# Substitutions in a minibinder against an SCP2 domain

## The starting design

The starting design is a 64-residue minibinder with two helices and two strands, set against an SCP2 domain-containing protein from Bacillaceae. All structures and effects here are computed rather than measured, with each effect drawn from a comparison of predicted interfaces.

Target: MIGYEMGVEHMPLFKDEQELYAILGGFFEEVAEREESKEMISSTEISEGYDAFVQYVFHQPEGKITWAEENGRLKVICGDHDLRPELVFEQTADVGHKFWLGKLDLQQALARQQIKVQGPLANALRVLPQLDAIYPAYREYLKKLGREDLLA

Starting binder: SEEERRERAKKEAERLLKELREMEDKGSTEPSTLFLGPIKVEFEASPEVLKEAIEVLEEFLAAQ

The predicted pose of the binder on its target:
């Protein structure tokens, strides 16, 4: 049996690194401005030995977006850097997009290991309830950006 | 709804807690995998790592 699906096999939703940062980086910057994020940072410290909270490593296109801290606020850094994040989330950009839309299919994710996390298990578990809270904002952001084509 | 999200998070935390306690009872220190919905977490299941993770989930459940 031929080993691929009919049609366009896997067209990335984001054409290149520039578009990835414009869309997802912009979303993260908007999240960082929200009152909920400011309250979270005021009660949280990056552990000794680390320089950032979370780094997202994306593929197709390749890119990195990092949540760091500057002057008591979340700072979003797009691109390569020497910061040492506590947690690393690794996924394709399409998977990250679907995750923040709340549309990631569990069966598909398990079959393909679509999001990989590296870092202290306890820290990964602490983010679980917060991940559910932010994805409605992503849908609103895409509408405001005029990119309703990405809501499908 | 907010109540539905809380209930799902509570059930997920209870499922994870059971899984971590089973790992603890086996005494394994080998690399292990845990799934948080679509998220795969790879970790070394040392007694210290498991104890800390269990405490995080217990604290979360106690706050519900």
């Amino acid at each position: 049996m031929i080993g691929y699906e009919m049609g366009v096999e896997h067209m990335p939703l984001f054409k290149d690194e520039q578009e990835l940062y414009a869309i997802l980086g912009g979303f993260f910057e908007e999240v960082a401005e929200r009152e909920e994020s400011k309250e979270m940072i005021s009660s949280t410290e990056i552990s000794e030995g680390y320089d950032a909270f979370v780094q997202y490593v994306f593929h197709q296109p390749e890119g990195k977006i990092t949540w760091a801290e500057e002057n008591g606020r979340l700072k979003v850094i797009c691109g390569d850097h020497d910061l040492r994040p506590e947690l690393v989330f690794e996924q394709t950009a399409d998977v990250g997009h679907k995750f923040w839309l709340g549309k990631l299919d569990l069966q598909q994710a398990l079959a393909r290991q679509q999001i990989k996390v590296q870092g202290p298990l306890a820290n990964a578990l602490r983010v679980l309830p917060q991940l559910d809270a932010i994805y409605p904002a992503y849908r609103e952001y895409l509408k405001k950006l005029g990119r309703e084509d990405l809501l499908a | 709804s907010e109540e539905e999200r809380r209930e799902r998070a509570k059930k997920e935390a209870e499922r994870l807690l059971k899984e971590l306690r089973e790992m603890e009872d086996k005494g394994s220190t080998e690399p292990s995998t845990l799934f948080l919905g679509p998220i795969k977490v790879e970790f070394e299941a040392s007694p210290e790592v498991l104890k800390e993770a269990i405490e995080v989930l217990e604290e979360f459940l106690a706050a519900q």

The binder's second strand pairs with a target strand through backbone hydrogen bonds from Lys40 to target Ile115 and Val117. Nearby, binder Pro38 and Ile39 rest against target Phe99. The second helix lies along target Leu121, Ala122, Leu125, Arg126 and Pro129, while the first strand brings Phe35 and Leu36 to the interface. Throughout, residues numbered up to 64 belong to the binder, and higher numbers belong to the target.

## Ile39 to Glu

With Ile39 to Glu introduced, predicted affinity falls sharply. Ile39, on the second strand, nestles among target Phe99, Ile115 and Val117, whereas the variant cannot be placed reliably on the target. Burying a carboxylate among these nonpolar groups probably costs too much.

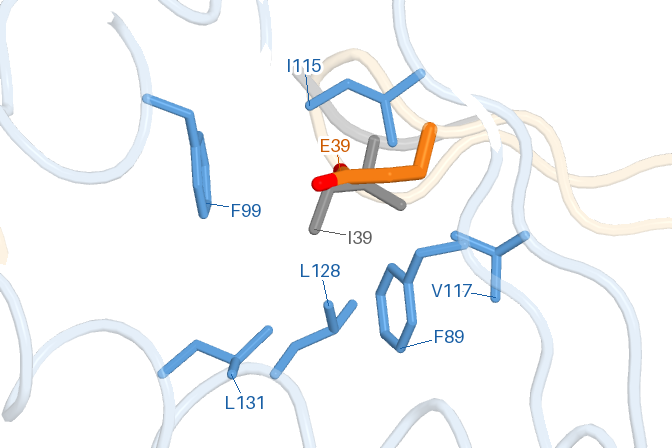
Ile39 to Glu, with the old side chain in gray, the new one in orange, and target residues including Phe99, Ile115 and Val117 in blue. The close-ups each come from a single predicted structure, whose polar contacts are dashed; only those that persist from model to model count as bonds in the text.

## Ile39 to Trp, Ala53 to Met and Leu57 to Tyr

Where these three substitutions are made, modelled affinity drops steeply. Ala53 and Leu57, on the second helix, originally meet target Leu121 and Leu125 respectively. All three side chains grow, and no dependable binding arrangement remains. Crowding is plausible, though no single substitution can be blamed.

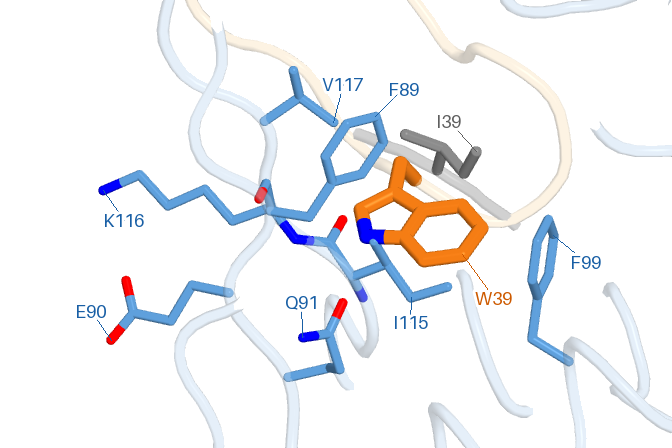
Ile39 to Trp, overlaid on the earlier pose, near target Phe89, Phe99, Ile115 and Val117.

## Ala53 to Tyr

When Ala53 to Tyr is introduced into the current lead, still the starting design, predicted binding declines greatly. The alanine methyl group sits against target Leu121, and with tyrosine the binder's placement becomes uncertain. The space probably cannot hold an aromatic ring.

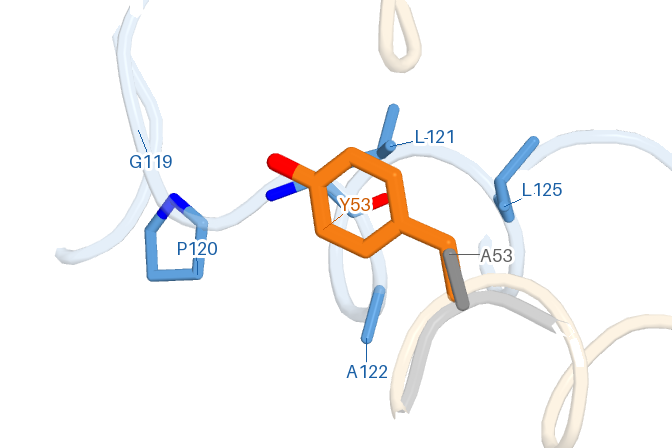
Ala53 to Tyr, overlaid on the earlier pose, near target Leu121, Ala122 and Leu125.

## Leu20 to His, Lys40 to Arg and Phe60 to Tyr

Relative to the current lead, these substitutions make a far poorer predicted binder. Leu20, on the first helix, grazes target Leu121 and Leu125, Lys40 makes the strand pairing, and Phe60 covers target Pro129. The variant has no well-defined pose. Added polarity at positions 20 and 60 may disturb packing, but the effects are not separated.

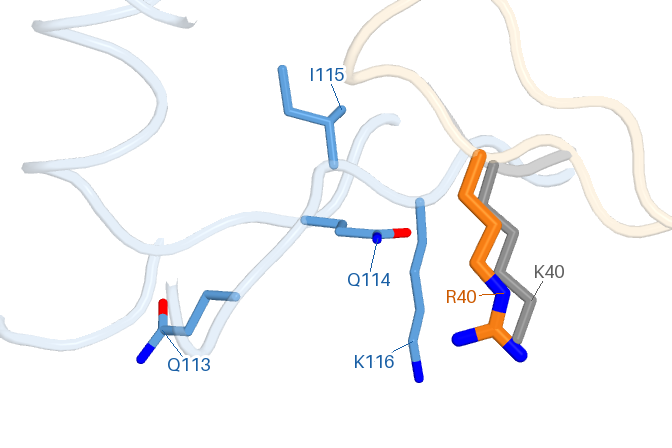
Lys40 to Arg beside target Gln113, Gln114, Ile115 and Lys116.

## Phe43 to Ile

With Phe43 to Ile, the binder is predicted to hold the target much less tightly. Phe43 reaches from the second strand to target Leu121, and without it no reliable complex emerges. Isoleucine is also hydrophobic, so the ring's reach or flat shape seems to matter.

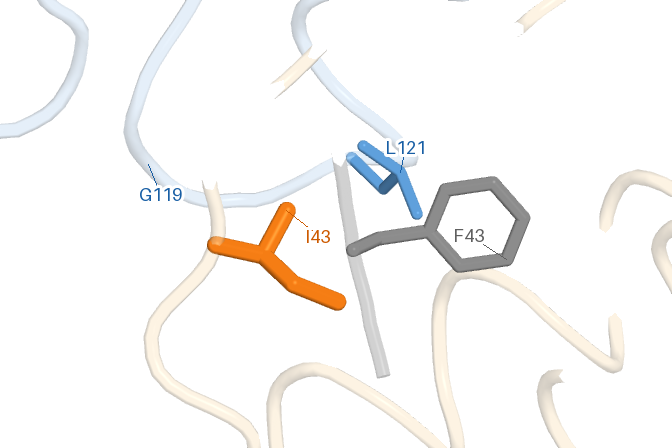
Phe43 to Ile near target Gly119 and Leu121.

## Thr29 to Pro

With Thr29 to Pro introduced, computed affinity holds about steady. Neither residue makes a lasting target contact from this loop, which apparently tolerates proline's restricted backbone. The substitution is not carried forward.

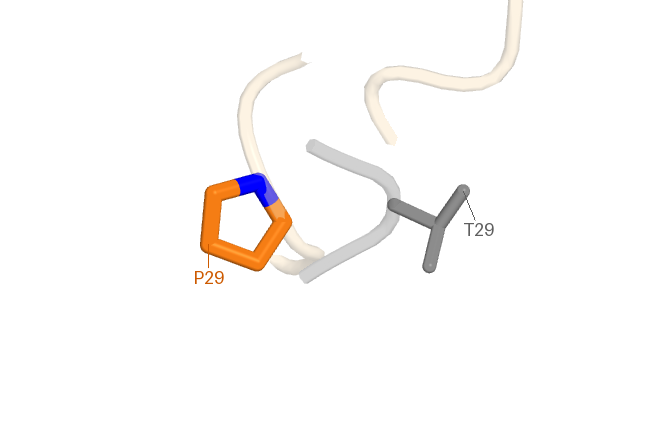
Thr29 to Pro, with no target residue close enough to show.

## Leu36 to Val

Where Leu36 to Val is made, predicted affinity climbs. Leucine on the first strand touches target Ala124 and Leu125, whereas valine meets Leu128. Binder Glu42 gains a backbone hydrogen bond to target Val117 and Pro38 reaches target Leu106, although Val41 loosens against Val117. The shorter, strand-favoring side chain may let the strands pair further. This variant becomes the current lead.

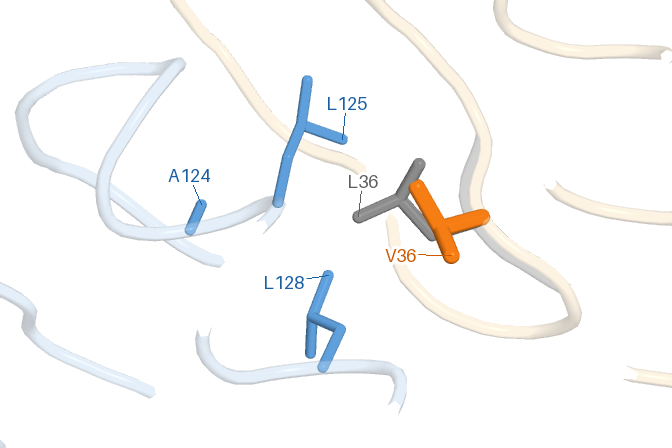
Leu36 to Val beside target Ala124, Leu125 and Leu128.

## Leu20 to Glu, Pro38 to Ala and Phe43 to Leu

When these substitutions enter the current lead, modelled binding declines severely. Pro38 had fitted against target Phe99, Leu104 and Leu106, but the variant finds no convincing position. It removes the rings at positions 38 and 43 and puts a charge near target Leu121 and Leu125, and any of these could contribute.

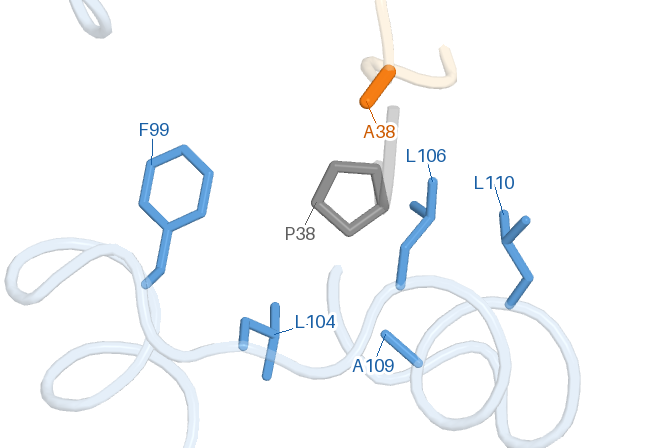
Pro38 to Ala, overlaid on the earlier pose, near target Phe99, Leu104 and Leu106.

## Val41 to Ile

Relative to the current lead, Val41 to Ile makes a better predicted binder. Valine on the second strand only brushes target Val117, Leu121, Ala124 and Leu128. Isoleucine presses against the first three, suggesting that its extra carbon fills a gap. Binder Pro38 gains a backbone hydrogen bond to target Ile115 but leaves Leu106, and Lys40 loses its contacts with target Gln113. Ile41 is carried forward with Val36.

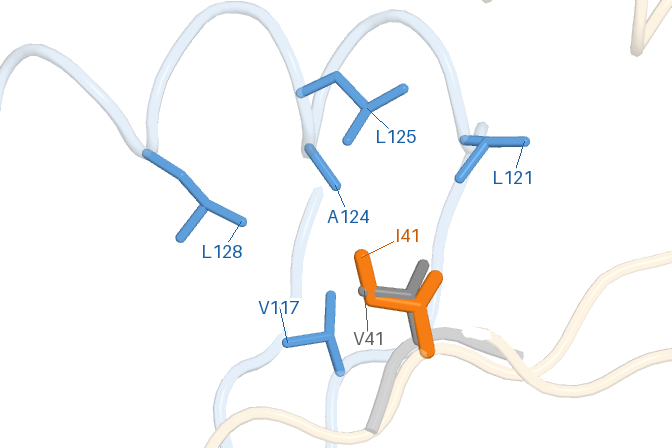
Val41 to Ile among target Val117, Leu121, Ala124 and Leu128.

## Val49 to Ile

With Val49 to Ile, the binder is expected to bind about as tightly as before. Both side chains touch target Leu121 from the second helix, so here the extra carbon finds no new partner. Val49 stays.

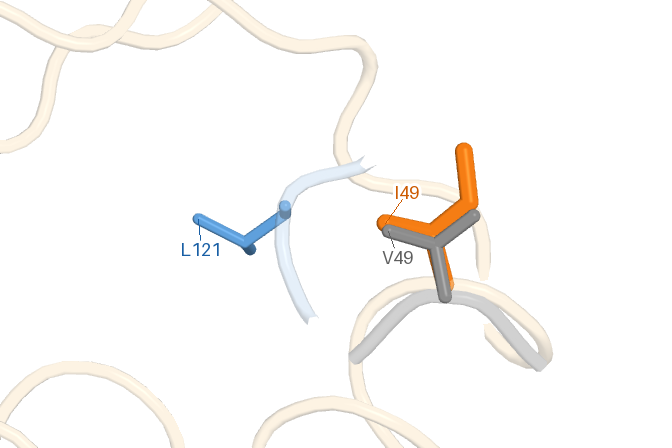
Val49 to Ile beside target Leu121.

## Ile41 to Val, Ala53 to Ile and Val56 to Asn

With these substitutions introduced, predicted affinity plunges, and the pose becomes unreliable. Valine at position 41 supported a complex earlier, so suspicion falls mainly on the helix. Ile53 may crowd target Leu121, while Asn56 puts a polar amide where valine lay against target Ala122, Leu125 and Arg126.

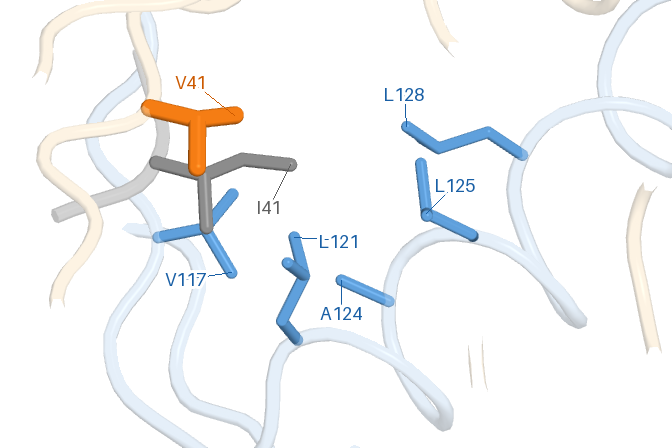
Ile41 to Val, overlaid on the earlier pose, near target Val117, Leu121 and Ala124.

## Leu20 to Tyr

Where Leu20 to Tyr is made, computed affinity falls a long way. Leu20 only skims target Leu121 and Leu125, so its contacts hardly explain why the variant lacks a trustworthy pose. Leucine may instead support the binder's own core.

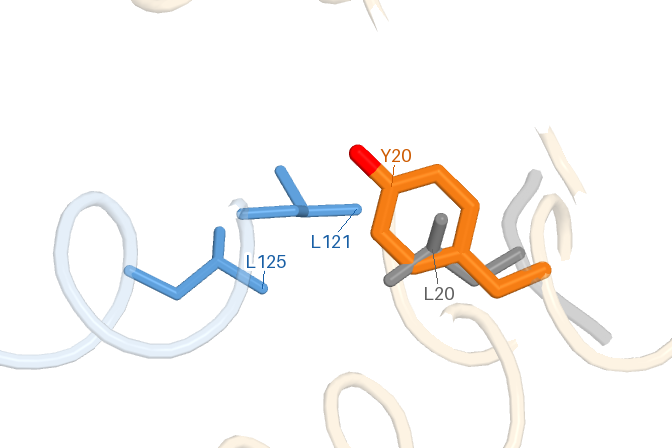
Leu20 to Tyr near target Leu121 and Leu125.

## Ile39 to Met

When Ile39 to Met is introduced into the current lead, predicted binding is roughly unchanged. Methionine keeps isoleucine's contacts with target Phe99, Ile115, Val117 and Leu128 and also reaches Phe89. The cost of ordering a flexible chain may offset that addition. Ile39 is retained.

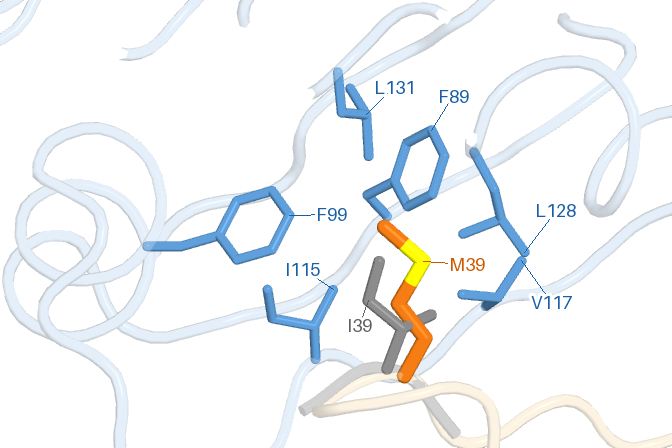
Ile39 to Met among target Phe89, Phe99, Ile115, Val117 and Leu128.

## Leu34 to Phe, Phe35 to Ala and Ile41 to Asp

Relative to the current lead, this variant is a much poorer binder in the prediction, with no settled pose. Previously, Leu34 lightly touched target Leu121 and Leu125, and Phe35 lay on target Leu110. Placing aspartate in Ile41's nonpolar surroundings is a likely cause, although the other substitutions may add to it.

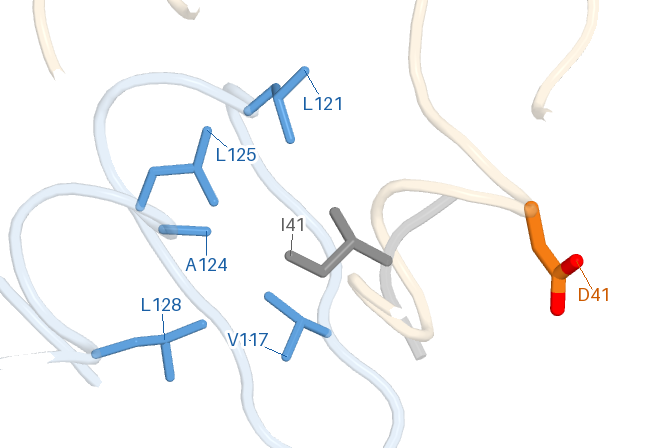
Ile41 to Asp, overlaid on the earlier pose, near target Val117, Leu121 and Ala124.

## Ala9 to Thr, Thr29 to Glu and Pro38 to Leu

With these substitutions, the binder is predicted to bind less tightly. Positions 9 and 29 make no consistent target contact before or after. Leu38 keeps the backbone hydrogen bond to target Ile115 but loses proline's fit against Phe99 and Leu104. That suggests the compact ring suits this loop, though its effect is not isolated.

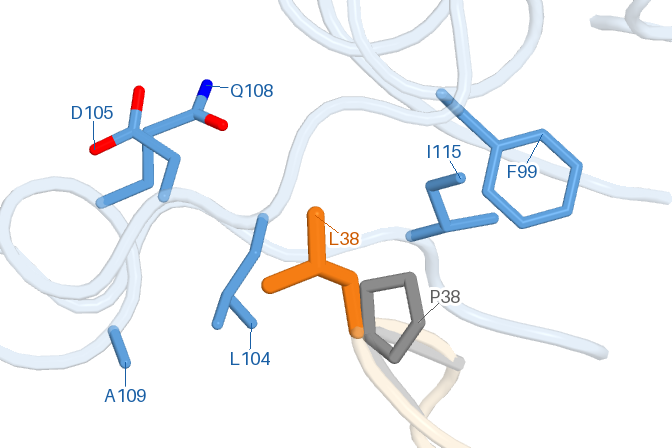
Pro38 to Leu near target Phe99, Leu104 and Ile115.

## Ala9 to Met, Phe35 to Tyr and Lys40 to Ala

With these substitutions introduced, modelled affinity rises. Met9 reaches from the first helix to target Pro129, which alanine did not, and binder Arg5 gains a salt bridge to target Asp132. Tyr35 gives up the contact with target Leu110 and only grazes Gln114. Ala40 keeps both hydrogen bonds to target Ile115 and Val117, since they use its backbone. Engaging the first helix may explain the gain, but no substitution can be credited alone. All three join the current lead.

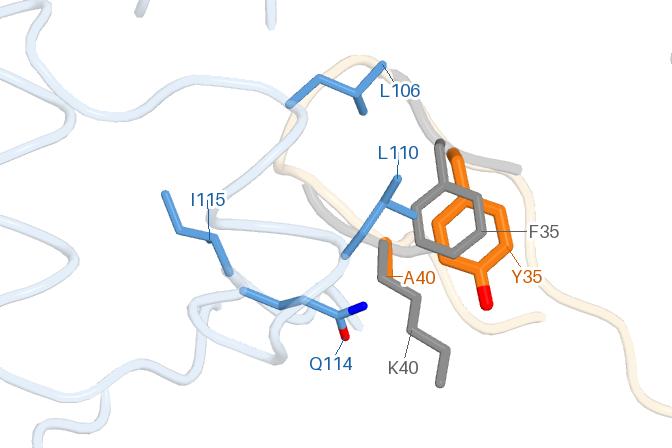
Lys40 to Ala and Phe35 to Tyr near target Leu106, Leu110, Gln114 and Ile115.

## Val36 to Ile, Ile39 to Val and Phe60 to Val

Where these substitutions are made, predicted affinity drops. Ile36 adds a contact with target Leu125, but Val39 no longer reaches target Phe99, and Val60 leaves target Pro129 and merely brushes Leu125. The backbone hydrogen bonds from Pro38 and Glu42 also disappear, as does Ile41's contact with target Ala124. The two shortened side chains may leave the interface underfilled.

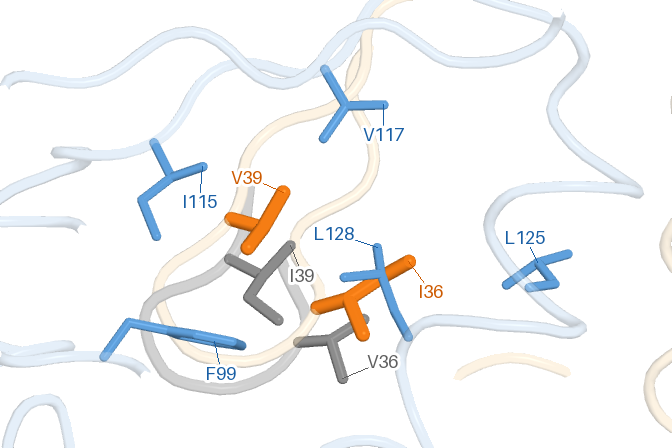
Ile39 to Val and Val36 to Ile near target Phe99, Val117, Leu125 and Leu128.

## Glu24 to Arg, Glu44 to Gln and Ala45 to Pro

When these substitutions enter the current lead, computed binding stays about level. None of these positions, in the first helix, second strand and a loop respectively, holds a target contact in either form. Binder Glu52 loses touch with target Ala122 at little apparent cost. The variant is not adopted.

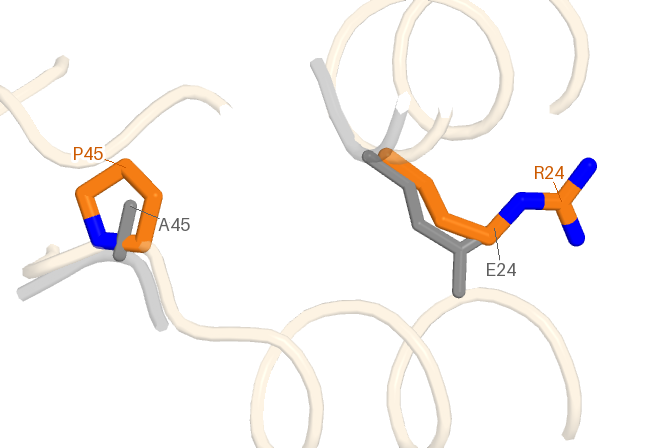
Glu24 to Arg and Ala45 to Pro, with no target residue near enough to show.

## The final design

The best design carries Ala9 to Met, Phe35 to Tyr, Leu36 to Val, Lys40 to Ala and Val41 to Ile. It is predicted to bind far better than the starting design, with a confidently modelled interface.

Final binder: SEEERRERMKKEAERLLKELREMEDKGSTEPSTLYVGPIAIEFEASPEVLKEAIEVLEEFLAAQ

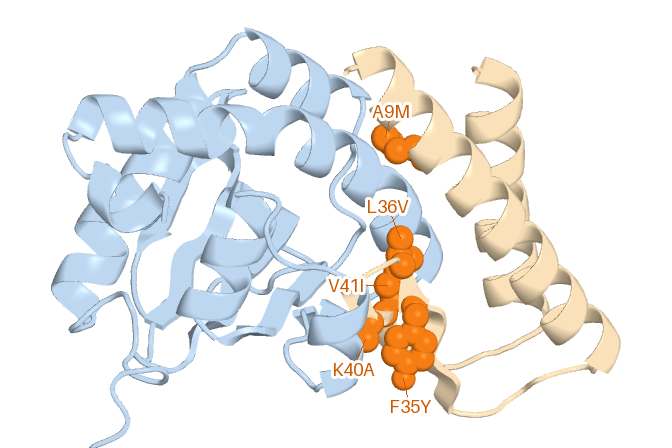
The final complex, with the target in pale blue, the binder in pale orange, and side chains that differ from the start as orange spheres.

## What this target wants from a binder

The predictions favor a paired strand surrounded by closely fitted nonpolar side chains. The backbones of binder positions 38, 40 and 42 hydrogen-bond to the target strand at Ile115 and Val117, and alanine suffices at 40. Target Phe99 is well served by proline at 38 and isoleucine or methionine at 39. Valine is preferred to leucine at 36, isoleucine to valine at 41, and phenylalanine to isoleucine at 43.

Along the target helix, the favored designs keep valine or isoleucine at 49, a small alanine at 53, and hydrophobic Val56, Leu57 and Phe60, with Leu20 nearby. The best also places Met9 on target Pro129 and pairs Arg5 with target Asp132, though their separate value is untested.

The predictions disfavor charge in the hydrophobic center, larger residues at 53, and replacement of Leu20 or Phe43, with some of this evidence coming only from combined substitutions.